A Nanobody Against a Bacterial DUF5026 Domain: Substitutions at the Interface

The target is a DUF5026 domain-containing protein from bacteria, and the surface its binder covers is chemically mixed. One side carries three acidic residues, D66, E67 and E70. Beside them lies a greasier stretch formed by F61, L62 and A64, with W30 nearby, and beyond that sit two basic residues, K34 and R47. Exposed strand backbone around N59 and Y60 offers further hydrogen bonds.

Target sequence: MGLMKETTSAAIDTTAIHPGDLIRAKYADWNEAKNGIVTAVTGGEIRCLYFPGIRNVCNYFLIAADEVTEGLWEVSWSSDMKTIQTEGEQHDA

The binder is a nanobody, a single antibody domain that reads its target mainly through three loops, CDR1, CDR2 and CDR3. Residues are numbered sequentially along each chain, not by an antibody scheme.

Starting binder sequence: DVQLQESGGGSVQAGGSLTLSCTASGLVSSIRYTGWYRQAPGKERELIATIYSTGDAMYKDSVQGRFIITRDNTGDNTKSTVTLQMNRLKPEDTAVYYCNTRDRDTLKDTWGQGTRVTVSS

The predicted pose of the binder on its target:
């Protein structure tokens, strides 16, 4: 099951990824991937909570559907902590 | 079109603070996010902070907790100002800092001209 669904325009499949899922994502311009938790999903974007490990502060990043389509994201997520689903170019893992 | 104006750079001793500003004008309603990049001499340009149109922010690990990105959309839908508050500056923060916006629909980037930050020991 892929991250995107077929429509008139590309959109995130809200049945494939859900709030509470674990996620590892890398934006093309980041040096490193970030690990986080999905907090919201729409057809247009995924909002992800990540823990920087400093000051006990939570921060967020947003994965836009059209950015995924353009190949700007590598995304791995898991709903059951046993299977990993992936989208985009992946590093060895 | 979006036009960017950066300001706030300069020189400071290690441990000091600086505030950078990036004012976007023009079609600012199409901005998906604003990012701050920096480039030190001989190094690759790196993305250090992003603020999304939702107000969410993310940071590169090396600046997390020291830098704060905020956006002020004062009353005028033709302008948007993003600031980067840089605290506890270190010599390794010395770089030219660029603000960048990405268009919501086309994914095109617009870049500022850069503002130099120098942190001396």
């Amino acid at each position: 099951m892929g991250l995107m669904k077929e429509t008139t325009s590309a959109a995130i499949d809200t049945t494939a990824i859900h709030p509470g899922d674990l996620i590892r994502a890398k934006y093309a311009d980041w040096n490193e991937a970030k690990n986080g938790i999905v907090t919201a999903v729409t057809g247009g974007e995924i909002r992800c909570l990540y823990f920087p490990g400093i000051r006990n502060v939570c921060n967020y990043f947003l994965i836009a559907a059209d950015e995924v389509t353009e190949g700007l994201w590598e995304v791995s997520w898991s709903s059951d902590m046993k299977t990993i689903q992936t989208e985009g170019e992946q590093h060895d893992a | 079109d979006v036009q960017l104006q950066e300001s706030g750079g300069g020189s400071v001793q290690a441990g000091g603070s600086l505030t950078l500003s990036c004012t976007a004008s023009g079609l600012v309603s199409s901005i998906r996010y604003t990012g701050w990049y920096r480039q030190a001499p001989g190094k690759e340009r790196e993305l250090i902070a992003t603020i999304y149109s939702t107000g969410d922010a993310m940071y590169k690990d090396s600046v997390q907790g020291r830098f704060i990105i905020t956006r002020d959309n004062t009353g005028d839908n033709t302008k948007s100002t993003v600031t980067l508050q840089m605290n506890r500056l270190k010599p390794e923060d010395t770089a030219v800092y660029y603000c960048n916006t990405r268009d919501r629909d086309t994914l095109k980037d617009t870049w500022g001209q850069g503002t130099r930050v120098t942190v001396s020991s």

In the starting model, the binder's R32 and Y33 (CDR1) face the acidic side, with L107 (CDR3) close by. CDR2 covers the greasy and basic parts: Y52 and T54 lie against the target's F61 and L62, D56 pairs with R47, and M58 sits among W30, K34, Y50 and F61. Structures and outcomes alike are computed; no binding has been measured. Each variant below is compared with the incumbent, the best design so far, which at first is the starting binder.

Introducing T54Y + A57L into the binder is predicted to decrease its affinity for the target. Both positions are in CDR2. In the incumbent, T54 rests on the target's L62, and the backbone of A57 hydrogen-bonds to N59. The variant's model is too uncertain to show what replaces these contacts. One inference is that two small residues give way to larger ones that the closely covered surface may not accommodate. The starting binder remains the incumbent.

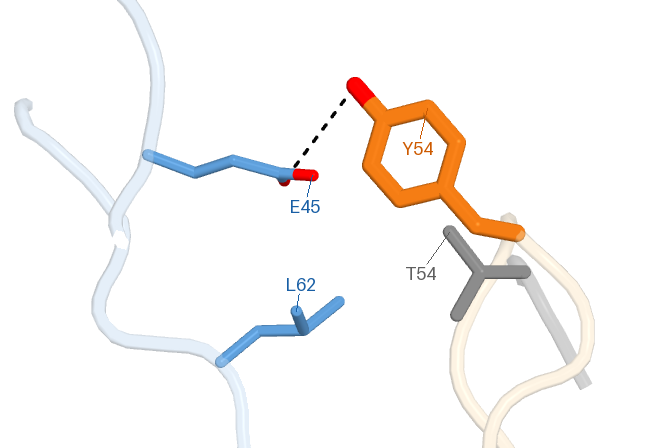
T54Y, with the old side chain in gray, the new one in orange and the target's E45 and L62 in blue. Here and below, any dashes link polar atoms that lie close in one sampled model; the text counts only contacts that most of the models share.

There is reason to expect that Y33P + Y52I + A57S makes binding to the target weaker. Y33, in CDR1, hydrogen-bonds to the target's Y27 and E67 and lies against E67; Y52, in CDR2, covers F61 and L62; A57 offers its backbone to N59. The new contacts cannot be read reliably. Proline and isoleucine both lack tyrosine's hydroxyl and ring, so lost polar and aromatic contacts are a plausible cause, though the three substitutions cannot be separated. The incumbent stands.

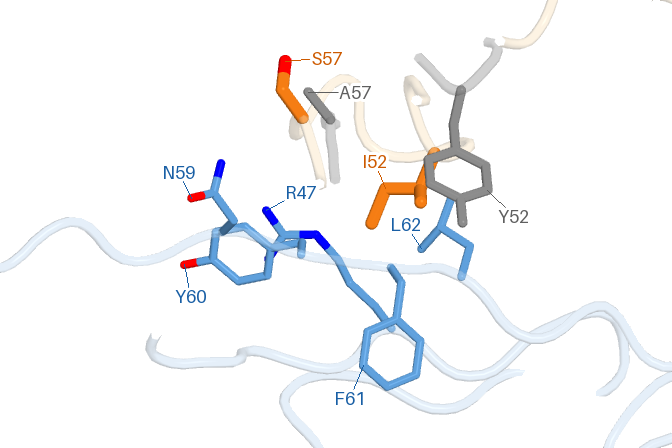
Y52I and A57S, laid onto the earlier design's pose, near the target's R47, N59, Y60, F61 and L62.

Against the incumbent, Y33F + Y52G + D56S likely loses on binding. Phenylalanine keeps the ring of Y33 but not the hydroxyl; glycine removes the side chain that covers the target's F61 and L62; serine removes the charge with which D56, in CDR2, pairs with R47 while also resting on Y60. No dependable model shows the replacements in place. The likely reason is the combined loss of polar, aromatic and charged groups, in unknown proportions. The starting binder is kept.

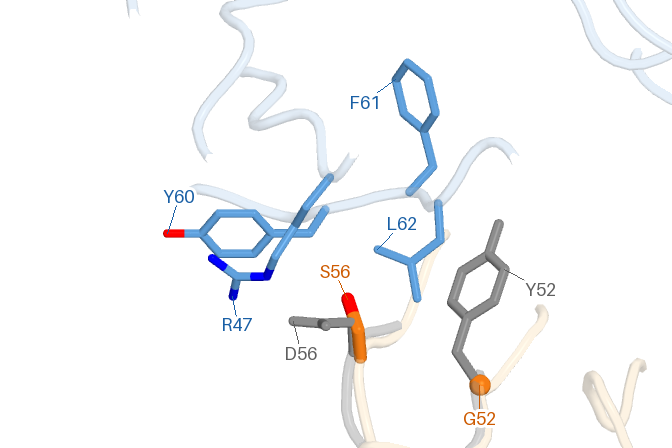
D56S and Y52G, laid onto the earlier design's pose, near the target's R47, Y60, F61 and L62.

The binder bearing Y33R + M58L + D103S is predicted to engage the target far more tightly than the incumbent does. In CDR1, R33 keeps a hydrogen bond to the target's Y27 and adds a salt bridge with E67, where Y33 had only a hydrogen bond and packing. In CDR2, L58 still lies against W30, K34 and F61, giving up Y50 for N59, and the backbone of Y59 now hydrogen-bonds to N59. Position 103, in CDR3, has no steady target contact before or after. A positive charge facing an acidic residue is the most evident gain, but the substitutions came together and the credit cannot be divided. This variant becomes the incumbent, and all three substitutions are carried forward.

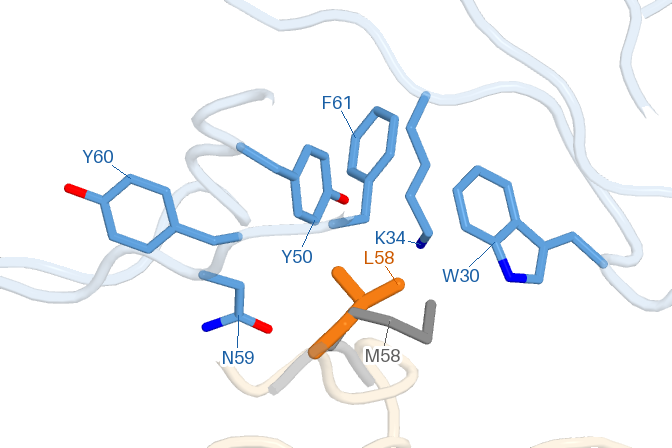
M58L, near the target's W30, K34, Y50, N59, Y60 and F61.

Introducing Y52S + D56E + L107I into the new incumbent is predicted to decrease its affinity for the target greatly. Y52 still covers the target's F61 and L62, D56 still pairs with R47, and L107, in CDR3, lies against D66 and E70. The variant's own contacts are unresolved. Serine is much smaller than tyrosine and has no ring, which may expose the greasy patch; D56E keeps its charge and L107I its greasy character, so their share is harder to judge. The incumbent is unchanged.

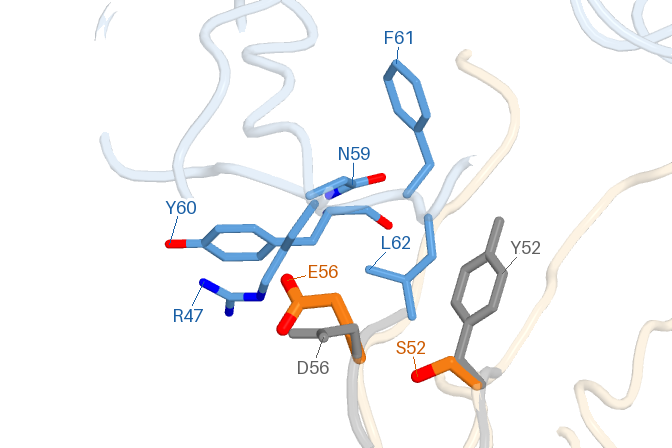
D56E and Y52S, laid onto the earlier design's pose, near the target's R47, N59, Y60, F61 and L62.

There is reason to expect that Y52L + L58R makes binding to the target much weaker. Here the model places the binder differently on the target. L52 leaves F61 and L62 for L72, while R58 abandons the pocket of W30, K34, N59 and F61, lies against L72 and hydrogen-bonds to the backbone of E70. A plausible reason is that a charged arginine suits the greasy setting of L58 poorly, particularly with K34 nearby. The incumbent is retained.

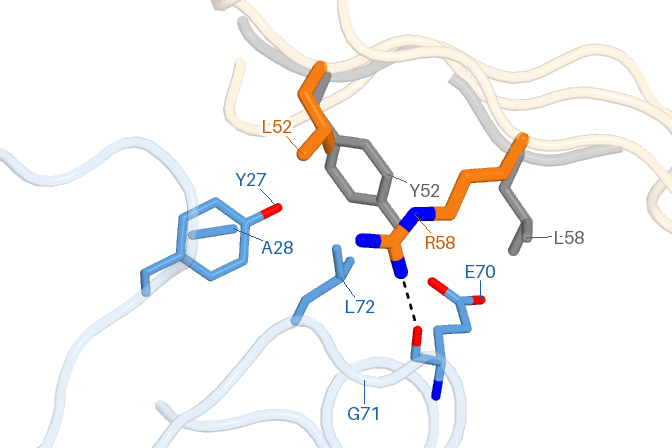
L58R and Y52L in the new pose, with the old binder laid onto it, near the target's Y27, A28, E70, G71 and L72.

Against the incumbent, R32F + T54F likely loses on binding by a wide margin. R32, in CDR1, lies against the target's A64 and forms salt bridges with D66 and E67; T54 touches L62. Where the two phenylalanines settle is not clear from the model. Phenylalanine has no charge to offer the two acids, which probably matters, though the bulkier residue at 54 may contribute. Neither substitution is carried forward.

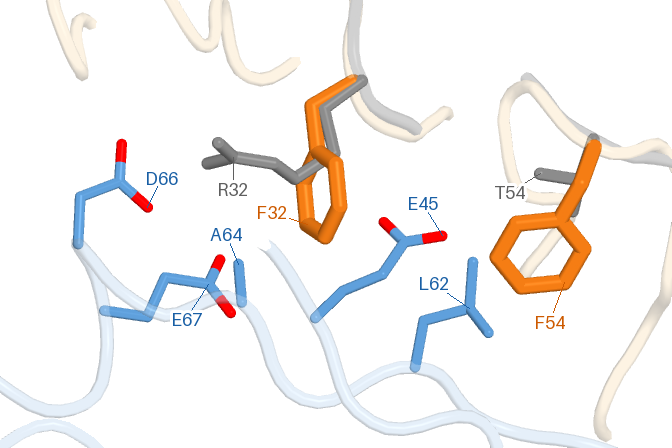
R32F and T54F, laid onto the earlier design's pose, near the target's E45, L62, A64, D66 and E67.

The binder bearing R32L + D105K is predicted to engage the target far less tightly than the incumbent does. R32 has the same salt bridges to lose, whereas D105, in CDR3, makes only slight contact with the target's D66. The altered interface cannot be modelled with confidence. Leucine cannot pair with D66 or E67, and that is the likelier cause; a lysine at 105 might have been expected to suit the acidic side, but any such benefit does not rescue the pair. The incumbent stays.

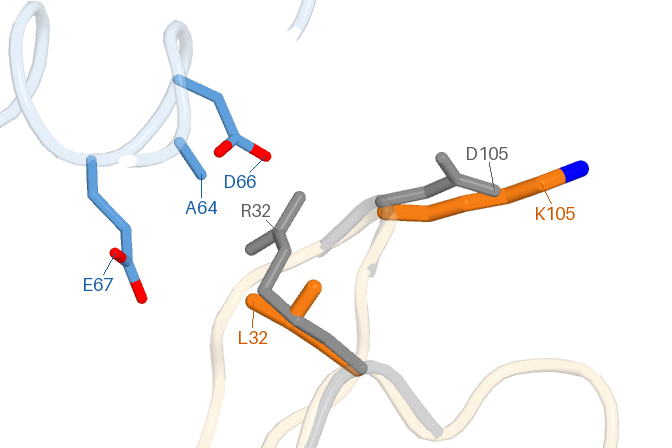
R32L and D105K, laid onto the earlier design's pose, near the target's A64, D66 and E67.

Introducing D56L + L107G into the binder is predicted to decrease its affinity for the target greatly. D56 holds the salt bridge with the target's R47 and rests on Y60; L107 covers D66 and E70. What the new residues touch remains uncertain. Leucine cannot answer the charge of R47, and glycine has no side chain with which to cover anything, so both changes may cost binding. The incumbent is kept.

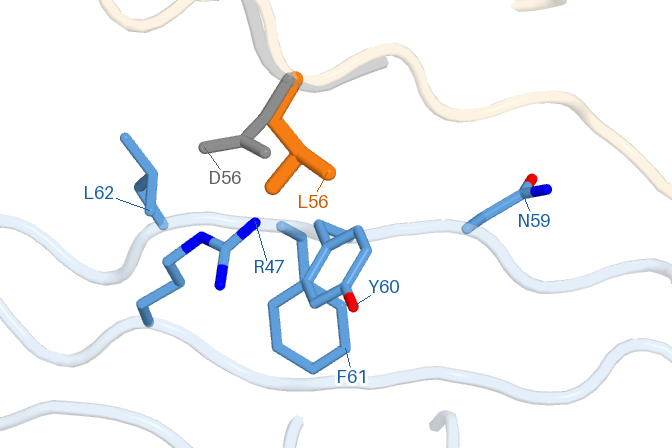
D56L, laid onto the earlier design's pose, near the target's R47, N59, Y60, F61 and L62.

There is reason to expect that R32K + L107G makes binding to the target much weaker. Lysine preserves the positive charge that R32 presents to the target's D66 and E67, while glycine again strips the side chain from 107. No trustworthy contacts are available for the variant. The loss of the leucine side chain is one likely contributor; whether lysine is also a poor substitute cannot be told from this pair. The incumbent does not change.

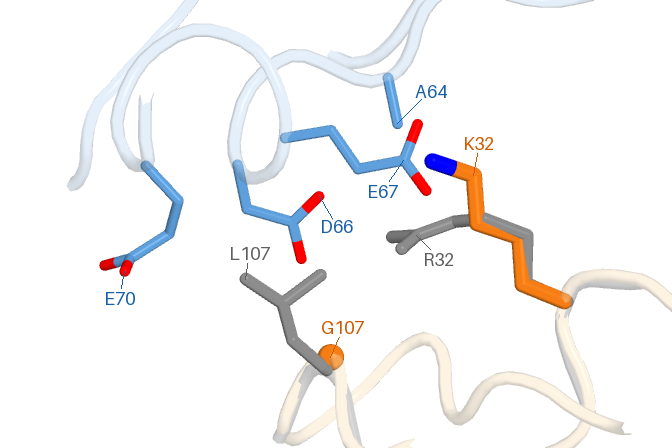
R32K and L107G, laid onto the earlier design's pose, near the target's A64, D66, E67 and E70.

Against the incumbent, R32K + L58M + L107G likely loses on binding by a wide margin. This is the previous pair with methionine restored at 58, where L58 lies against the target's W30, K34, N59 and F61. The interface is again poorly resolved. Methionine is also greasy, so the shift at 58 is mild in character, and the outcome may owe more to the other two substitutions. All three are set aside.

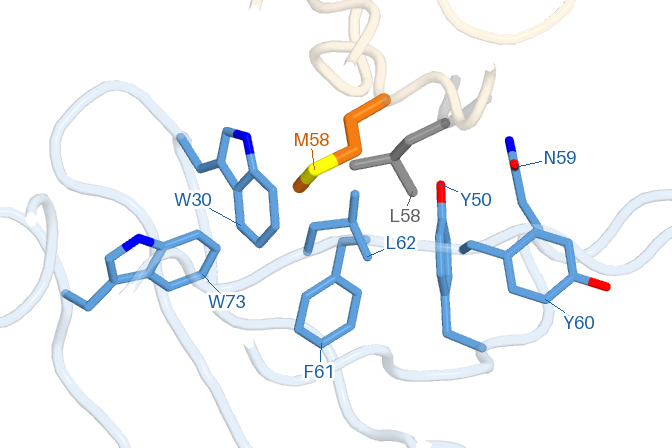
L58M, near the target's W30, Y50, N59, Y60, F61, L62 and W73.

The binder bearing R32M + Y52L is predicted to engage the target far less tightly than the incumbent does. R32 supplies charge to the target's D66 and E67; Y52 supplies an aromatic surface to F61 and L62. The replacements have no reliably modelled contacts. Methionine is uncharged and leucine has no ring, so the variant probably gives up something at both sites. The incumbent remains in place.

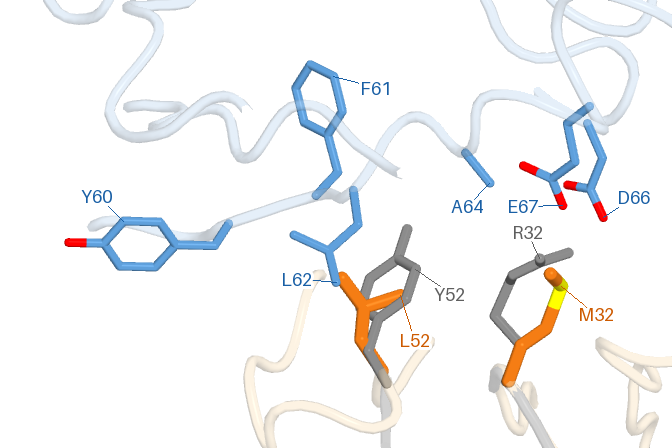
R32M and Y52L, laid onto the earlier design's pose, near the target's Y60, F61, L62, A64, D66 and E67.

Introducing R32T + Y52F + L58W into the binder is predicted to decrease its affinity for the target greatly. Threonine loses the charge facing the target's D66 and E67, phenylalanine keeps the ring over F61 and L62 but not the hydroxyl, and tryptophan puts a much larger group where L58 meets W30, K34, N59 and F61. The model leaves their new contacts open. The missing charge at 32 is a reasonable explanation, with crowding at 58 a possible addition. The incumbent is unaltered.

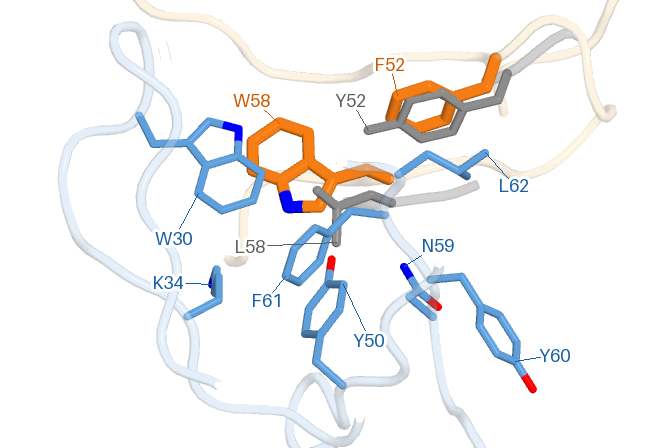
L58W and Y52F, near the target's W30, K34, Y50, N59, Y60, F61 and L62.

There is reason to expect that R32S + R102D + L107P makes binding to the target much weaker. R102, in CDR3, hydrogen-bonds to the target's Y27 and forms a salt bridge with E67, alongside the salt bridges of R32. The variant's contacts cannot be assigned. Serine removes one positive charge and aspartate reverses another, so repulsion from the acidic side is a likely cause; L107P may add to it. The incumbent holds.

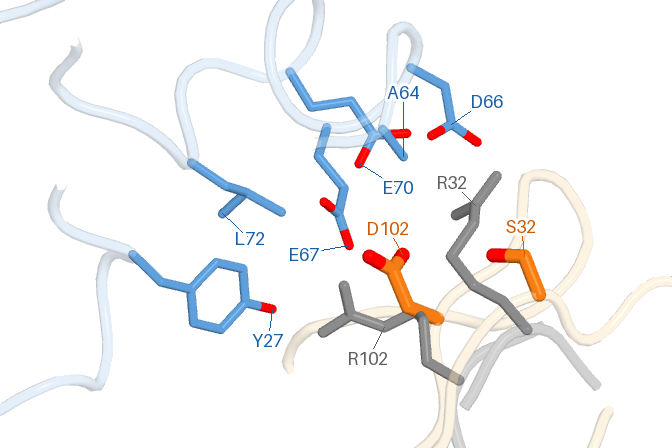
R102D and R32S, near the target's Y27, A64, D66, E67, E70 and L72.

Against the incumbent, Y52K + L58Q + R102S likely loses on binding by a wide margin. Lysine and glutamine replace the two side chains that cover the target's greasy patch, Y52 on F61 and L62 and L58 on W30, K34, N59 and F61, while serine gives up the charge that R102 directs at E67. No clear picture of the new interface emerges. Polar groups over a greasy surface, together with a lost salt bridge, would plausibly weaken binding. The incumbent is retained.

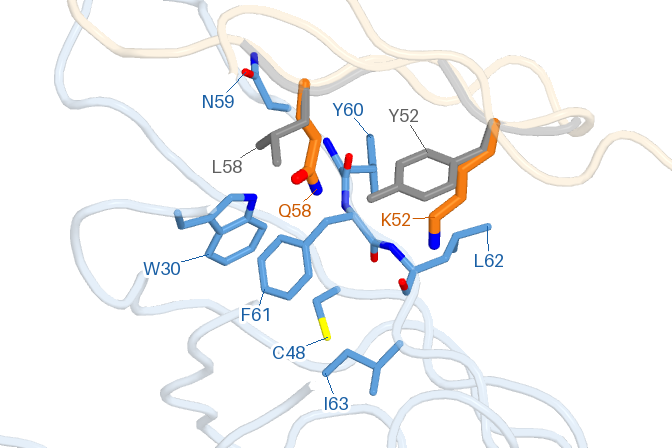
L58Q and Y52K, laid onto the earlier design's pose, near the target's W30, C48, N59, Y60, F61, L62 and I63.

The binder bearing A57Q + Y59F is predicted to engage the target more tightly than the incumbent does. Both positions are in CDR2, and both keep their listed contacts: residue 57 still hydrogen-bonds backbone to backbone with the target's Y60, and the backbone of residue 59 still hydrogen-bonds to N59. The contacts therefore do not explain the gain, nor say which substitution earns it. They do suggest that these sites tolerate a change of side chain while the backbone stays in place. The variant becomes the incumbent, and both substitutions are carried forward.

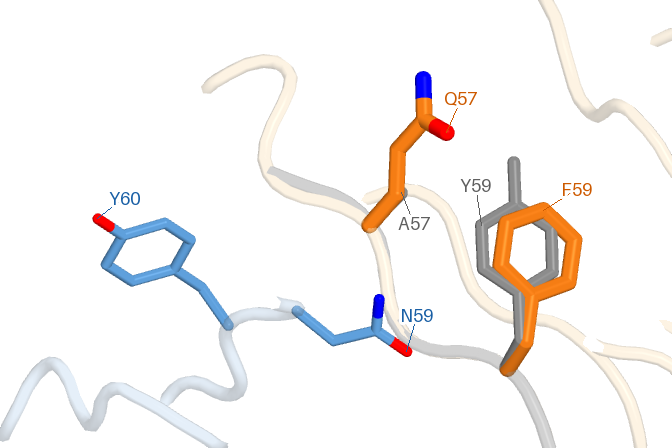
A57Q and Y59F, near the target's N59 and Y60.

Introducing Y52W + F59A + L107V into the binder is predicted to decrease its affinity for the target. W52 still covers the target's F61 and L62 but loses the side-chain hydrogen bond that Y52 makes to the backbone of L62. A59 has only a faint contact with N59, and V107 keeps E70 but not D66 or E67. Elsewhere, R102 gains a salt bridge with E70 but loses its hydrogen bond to Y27, and Q64, in the framework, no longer rests on P52 and I54. The smaller residues at 59 and 107 probably cover less of the target, though the three effects cannot be separated. The incumbent stands.

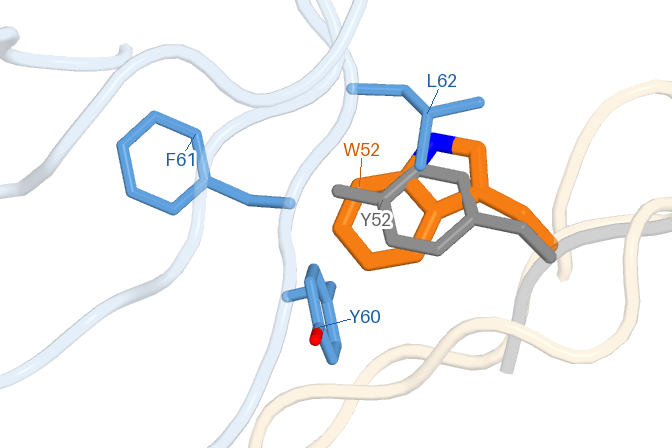
Y52W, near the target's Y60, F61 and L62.

The best design overall is therefore the starting binder with Y33R + M58L + D103S + A57Q + Y59F, predicted to bind far more tightly than the start.

Final binder sequence: DVQLQESGGGSVQAGGSLTLSCTASGLVSSIRRTGWYRQAPGKERELIATIYSTGDQLFKDSVQGRFIITRDNTGDNTKSTVTLQMNRLKPEDTAVYYCNTRSRDTLKDTWGQGTRVTVSS

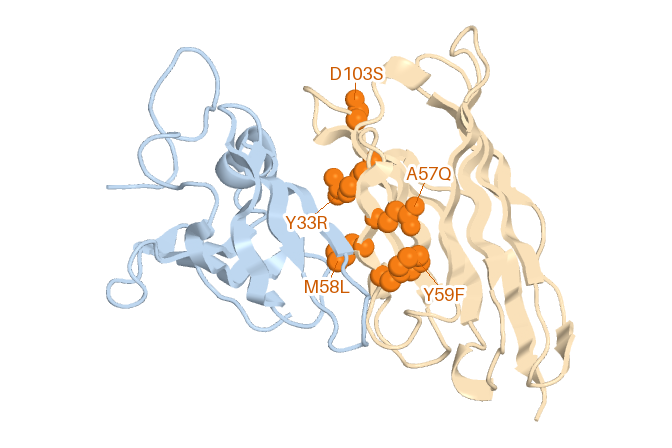
The whole final complex, with the target in pale blue, the binder in pale orange and the side chains that differ from the start as orange spheres.

What the predictions favor is a binder that matches each part of this mixed surface with its own chemistry. Facing the target's D66 and E67, they favor arginine at 32, 33 and 102. Uncharged replacements at 32 all appear in losing variants, as does lysine, though lysine was tried only alongside L107G. Position 107 favors leucine: isoleucine, valine, glycine and proline all fall short, always in company with other substitutions.

Over F61 and L62, tyrosine at 52 is the safest choice. It combines a ring with a polar group, and no replacement, not even phenylalanine or tryptophan, appears in a winning variant. Position 54 favors a small residue over a large aromatic one. Position 56 favors aspartate opposite R47; even glutamate, with the same charge, belongs to a losing set. Position 58 favors a greasy side chain of moderate size, with leucine in the best design, and arginine, glutamine and tryptophan are best avoided.

At 57 and 59 the backbone makes the listed contacts, and glutamine and phenylalanine are favored there as a pair. In the framework, Y37, L47, D61 and Q64 also touch the target in the final model, but they were never varied, so keeping them is only the cautious course. Because every variant combined substitutions, each of these preferences is a guide and not an isolated effect.